# Reading an interface: a minibinder against a GCN5-related N-acetyltransferase

Target, a GCN5-related N-acetyltransferase from Isoptericola (possibly a single domain): MTGFPDYDVVRDDANGRYEARVRGRGPDAGRVIGMLRFREADGVVVMPSTVTDPAFRGHGVAASLTRAALDDARAAGLRVRPDCWYVDEWIDAHPEYADLRASAGGA

Starting minibinder, 90 residues: ERRRLIFELDPAEFLAAEADGSSATFRSYMFEAEVDGKLYEVEFLFFPPSPEPPDSPGTLMVVVYEEDKQVGRFEYDLSKAPDKIEVSID

The starting binder laid its strands across target M35, V51 and neighbouring residues, while its loops reached target P27, R31 and V32. Several target arginines also lined the site, including R17, R37, R39, R57 and R81, so the surface offered both nonpolar packing and positive charge.

Each trial made one or two substitutions in the best design so far. All structures and outcomes were computed predictions, not measurements.

## Trial 1: M61V and F74K

Binder M61, in strand 4, rested against target V51, while binder F74, in strand 5, had no lasting contact with the target. What the pair did, basically, was boost predicted binding, and both substitutions were kept.

The new valine touched target P54 as well as V51. Its β-branched side chain suits a strand and may have fitted this patch more neatly. Binder K74 stayed out of the interface, but an indirect contribution could not be excluded.

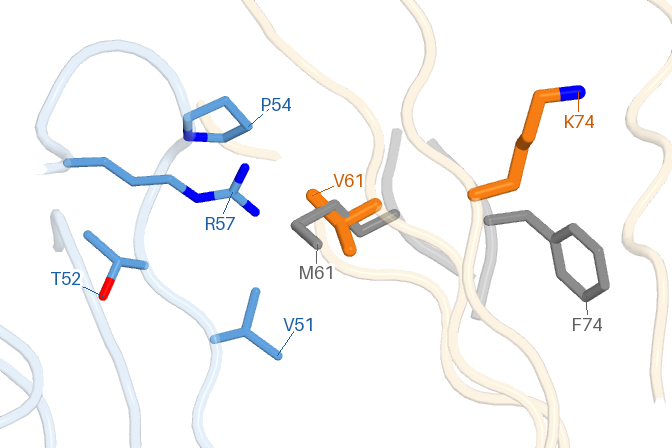
M61V and F74K with target V51, T52, P54 and R57, showing old side chains in gray, new ones in orange and target residues in blue. Only one of the repeated predictions is pictured each time, with dashes for its possible hydrogen bonds; only those that persist from model to model count as bonds in the text.

## Trial 2: E52D and D55E

Binder loop residue E52 lay against target P27, close to the like charge of target D28. Binder D55, in the same loop, grazed target A55. This form of the binder was predicted to grip the target about as tightly, and it was not kept.

The contacts stayed the same. Both substitutions altered length while preserving charge, so any repulsion from target D28 probably persisted.

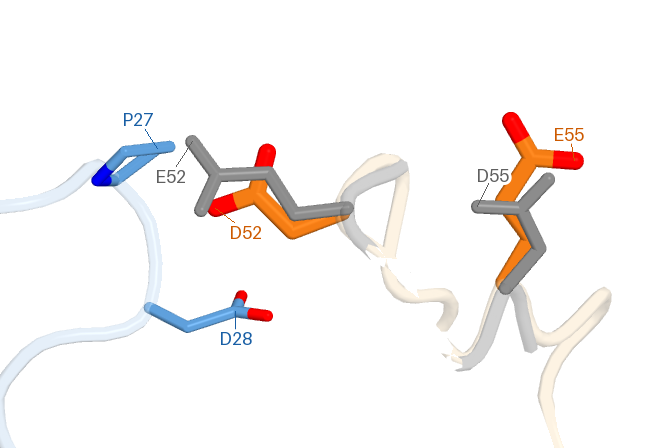
E52D and D55E with target P27 and D28.

## Trial 3: S28E

Binder S28, in strand 2, formed a hydrogen bond with target R17. Variant S28E was predicted to be affinity-preserving, and the serine stayed.

Glutamate made a salt bridge with that arginine. Elsewhere, binder D68 lost its packing against target V46, and binder R73 lost its hydrogen bond to the backbone of target T50. These losses may have cancelled any benefit from the new charge pair.

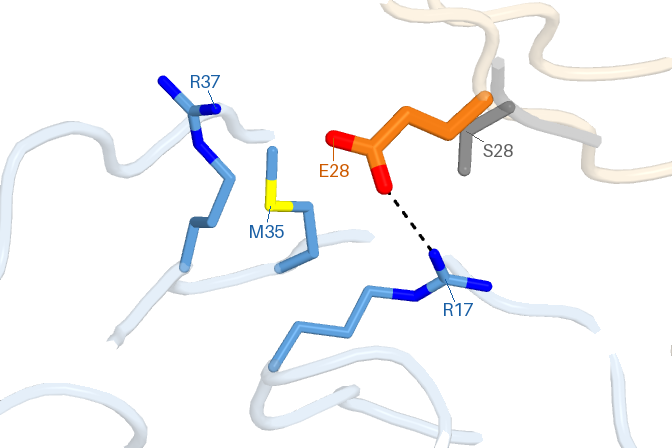
S28E with target R17, M35 and R37.

## Trial 4: T59S and P82G

Binder T59, in strand 4, leaned on target P54, whereas binder loop residue P82 had no regular target partner. The variant gave a predicted affinity gain, and both substitutions were carried forward.

Serine still met target P54, and glycine gained no contact, so the contacts at these positions did not explain the gain. Neither substitution could be credited alone.

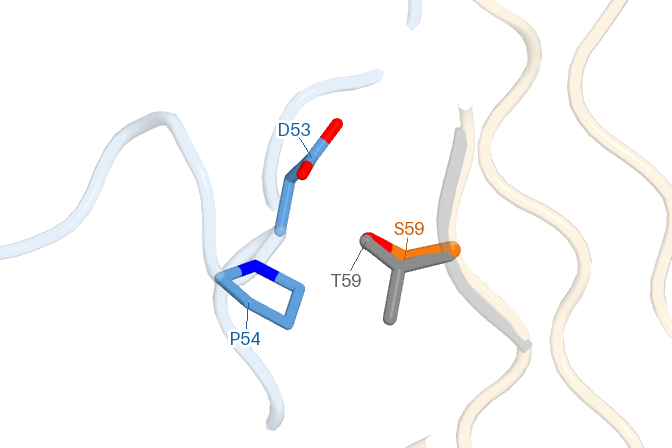
T59S with target D53 and P54.

## Trial 5: S50A

Binder S50, in the loop after strand 3, was hydrogen-bonded to target D28. The S50A variant's predicted engagement with the target remained steady, and the substitution was set aside.

Without a hydroxyl, alanine gave up that bond and nestled against target F56. A polar contact seemed to have been traded for a nonpolar one of similar worth.

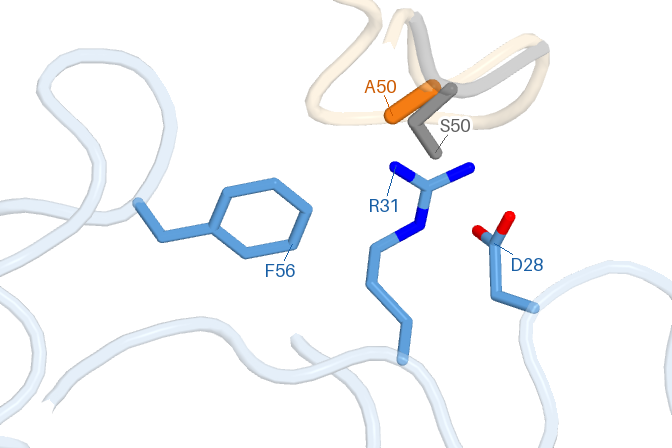
S50A with target D28, R31 and F56.

## Trial 6: Y40F and S50A

Binder Y40, in strand 3, made no persistent target contact, and binder S50 again started with its bond to target D28. In essence, removing both hydroxyls left predicted binding as it was, and neither change was adopted.

Binder F40 remained outside the interface, while A50 touched target R31 and F56. As in the previous trial, the serine's hydrogen bond appeared replaceable.

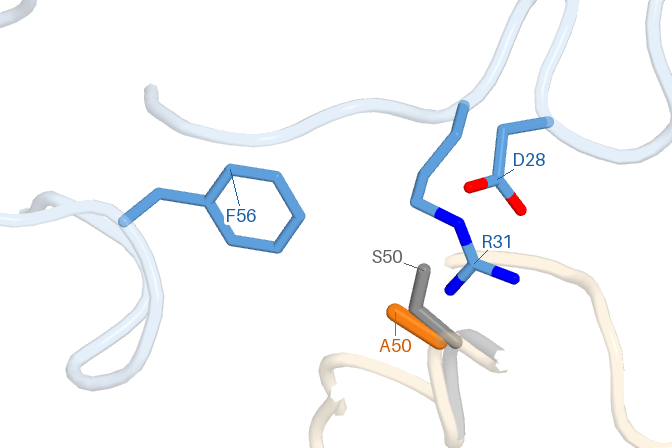
S50A in the double variant, with target D28, R31 and F56.

## Trial 7: F47W

Binder F47, in strand 3, sat among target V32, I33, V51 and D53. The F47W form was predicted to grip the target less tightly, so phenylalanine was retained.

Tryptophan hydrogen-bonded to the backbone of target V32 and lay along target V51, T52, D53 and P54. Binder S28 also regained its bond to target R17, which had lapsed in the best design so far. However, packing against target V32 and I33 disappeared, as did the backbone bond from binder P49 to target R31. The larger ring probably sat differently and disturbed the adjoining loop, at a cost the new bonds did not repay.

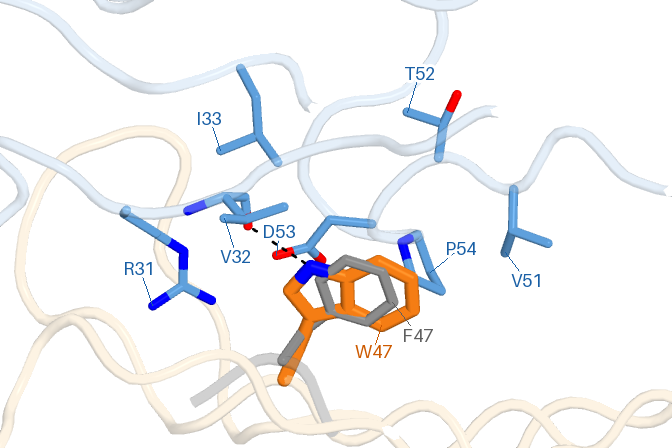
F47W with target R31, V32, I33 and V51 through P54.

## Trial 8: S56Y and Y65N

Binder loop residue S56 only skimmed target R31, D53 and A55. Binder Y65, in strand 4, covered target P48 and S49 and hydrogen-bonded to the latter. The variant was classed as preserving predicted affinity and was not taken further.

The new Y56 bonded to target D28 and pressed against target R31, A55 and F56. Meanwhile, binder N65 scarcely reached target P48, and binder P54 parted from target F56. Gains at one site may have balanced losses at the other, although both substitutions could also have been neutral.

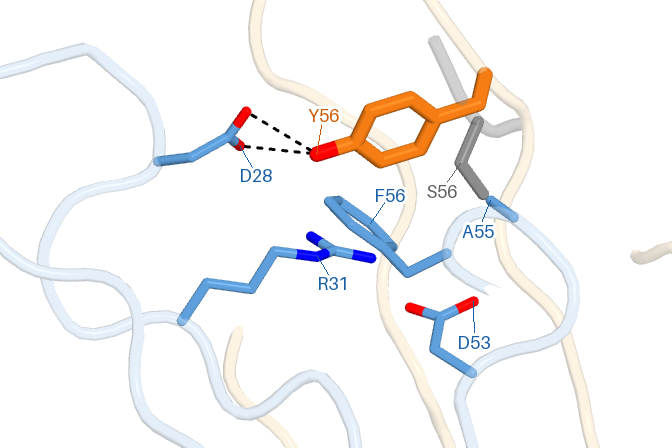
S56Y with target D28, R31, D53, A55 and F56.

## Trial 9: F26R and F47W

Binder loop residue F26 lay against target R17 and V32, and binder F47 against target V32, I33, V51 and D53. The pair led to a large loss of predicted affinity and was discarded.

The variant could not be placed reliably on the target, leaving its contacts unknown. Since F47W alone had cost less, F26R probably added to the damage, perhaps by replacing an aromatic partner of target R17 with a repelling charge.

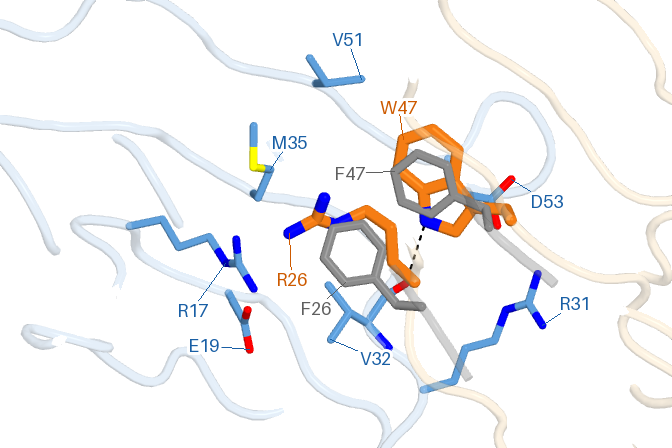
F26R and F47W with target R17, E19, R31, V32, M35, V51 and D53.

## Trial 10: E43Q and F47L

In binder strand 3, E43 formed a salt bridge with target R37, and F47 occupied the patch around target I33 and V51. This variant's predicted engagement faded sharply, and it was dropped.

No trustworthy bound arrangement emerged. Glutamine lacks the charge for a salt bridge and leucine lacks a broad aromatic face, so either substitution, or both, could have been responsible.

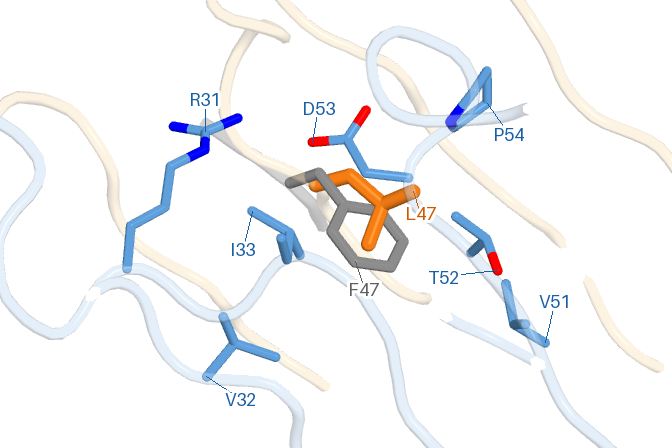
F47L, with the variant laid onto the earlier design's pose, beside target R31, V32, I33 and V51 through P54.

## Trial 11: F26L and R73M

Binder F26 contacted target R17 and V32. Binder R73, in strand 5, bonded to the backbone of target T50 while sitting near the like charge of target R57. The net effect of the substitutions was to reduce predicted binding, and neither was kept.

Leucine touched target R17, V32 and M35 and made a backbone hydrogen bond with R17, to which binder S28 also bonded. Methionine lost the bond to target T50 and merely brushed R57. Packing also lapsed between binder M30 and target R37, and between binder D68 and target V46. These scattered losses may have outweighed any relief from repulsion, but the substitutions' separate effects remained unresolved.

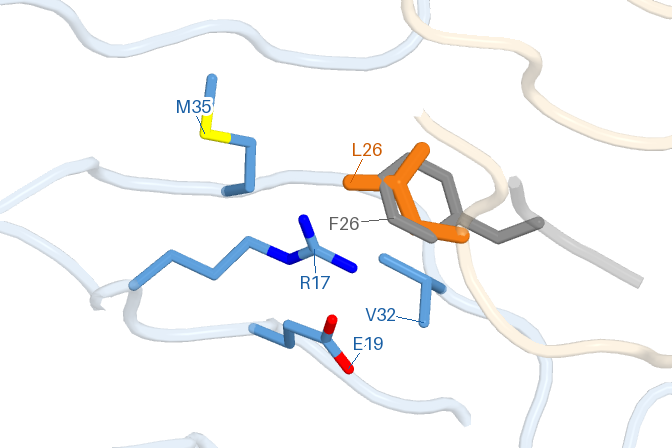
F26L with target R17, E19, V32 and M35.

## Trial 12: E75R

Binder E75, in strand 5, made a salt bridge with target R57. The E75R form was expected to hold the target less tightly, and the glutamate stayed.

Arginine reached target P54, and the bond between binder S28 and target R17 returned. Yet a positive charge now faced target R57, and this switch from attraction to repulsion was the likeliest cause of the loss.

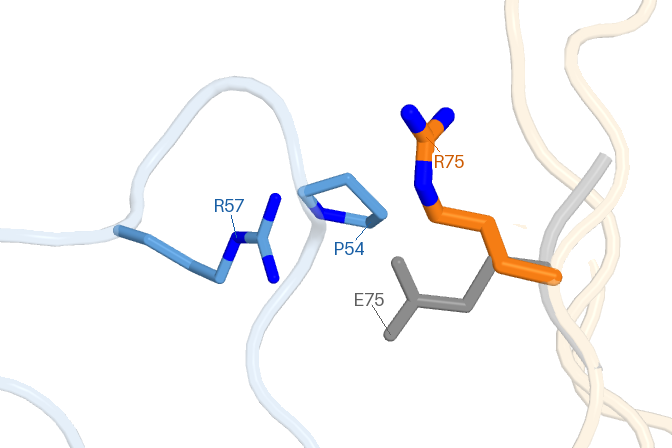
E75R with target P54 and R57.

## Trial 13: P48L and E52S

Binder loop residue P48 held target R31 through packing and a backbone hydrogen bond. Binder E52 touched target P27, near the acidic D28. The prediction marked this variant as affinity-lowering, and it was set aside.

Leucine preserved the backbone bond but lost the packing. Serine left target P27 and bonded to D28, while binder T25 came against target R31. Losing proline's rigid ring may have loosened the loop, although E52S could also have contributed.

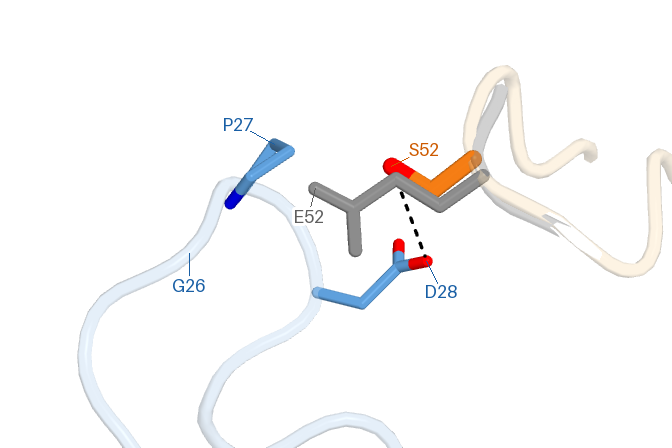
E52S with target G26, P27 and D28.

## Trial 14: E43A and P48L

Binder E43 paired with target R37, and binder P48 rested on and bonded to target R31. The result was a predicted affinity loss, so the best design so far stood.

Alanine lost the salt bridge, and leucine again kept only the backbone bond. Binder T25 gained contact with target R31 and a bond to the backbone of target V32, and binder S59 bonded to target D53, apparently without compensating. Every variant altering binder E43 or P48 had fared worse, suggesting that both mattered, though neither was changed alone.

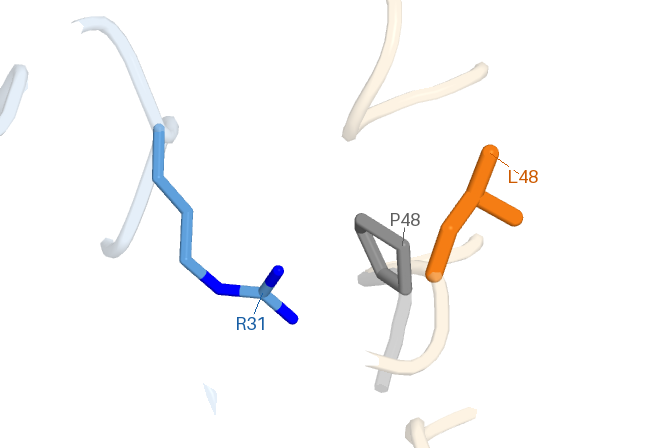
P48L with target R31.

## Trial 15: M30R

Binder M30, in strand 2, lay against target R37. The M30R variant's predicted engagement intensified, and it became the best design so far.

Arginine kept that packing and added a hydrogen bond to the backbone of target N15, despite the nearby positive charges of target R17 and R37. Its long reach and hydrogen-bonding tip probably helped, and neighbouring binder glutamates may have softened the repulsion. Binder S28 also bonded to target R17 again, but that bond had appeared in poorer variants too.

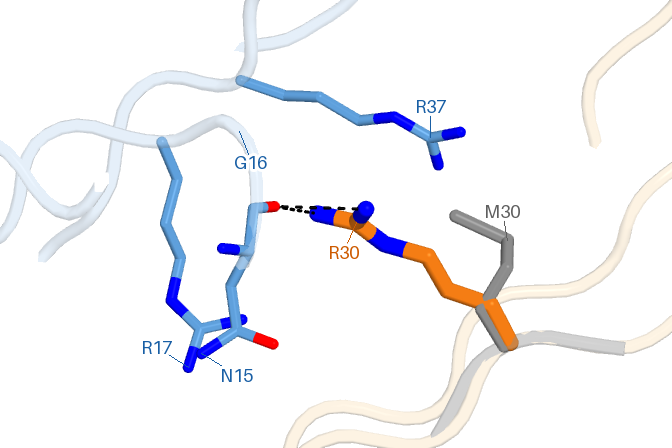
M30R with target N15, G16, R17 and R37.

## Trial 16: A24S

Binder A24 sat in a loop without a consistent target contact. Basically, A24S left predicted binding unchanged, and it was not adopted.

Serine found no target partner either, which probably explained why its hydroxyl made little difference.

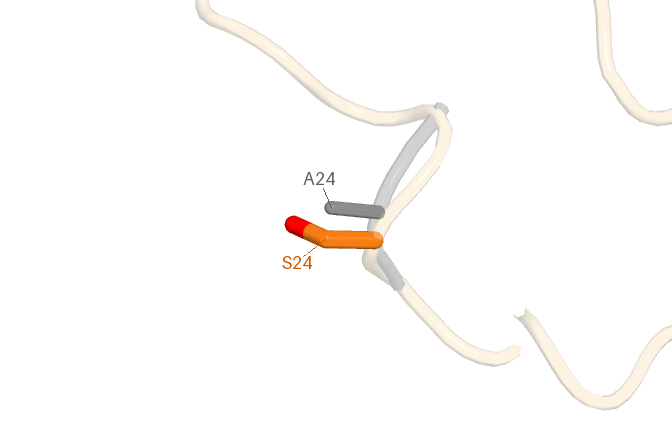
A24S, with no target residue near enough to be drawn.

## The final design and what the target favored

The best design overall carried M30R, T59S, M61V, F74K and P82G. It was predicted to bind far better than the starting design, and its interface was modelled with confidence.

Final sequence: ERRRLIFELDPAEFLAAEADGSSATFRSYRFEAEVDGKLYEVEFLFFPPSPEPPDSPGSLVVVVYEEDKQVGRKEYDLSKAGDKIEVSID

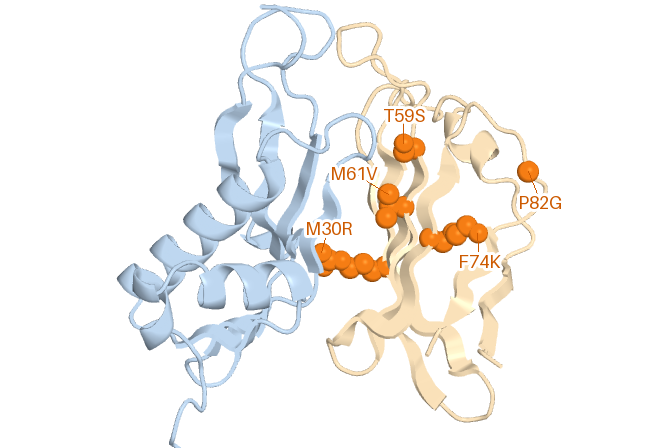
The final complex, with the target in pale blue, the binder in pale orange and the side chains that differ from the start as orange spheres.

The predictions favored a nonpolar centre, with binder L45, F47 and V61 gathered around target V51. Phenylalanine suited position 47 better than the bulkier tryptophan. Paired substitutions gave less direct support for an aromatic ring at binder position 26, proline at 48, and compact side chains at 59 and 61.

Around that centre, the favored design met target arginines with acids: binder E41 and E43 paired with target R37, binder D68 with target R39 and R81, and binder E75 with target R57. Binder R30 and R73 were accommodated near like charges, and each hydrogen-bonded to the target backbone. Binder positions 24, 28 and 50 tolerated the alternatives tried.

The predictions argued against enlarging binder F47 or reversing the charge of E75 and, less certainly, against neutralizing E43 or replacing F26, P48 or R73. They gave little reason to pursue a new hydrogen bond at the expense of established packing.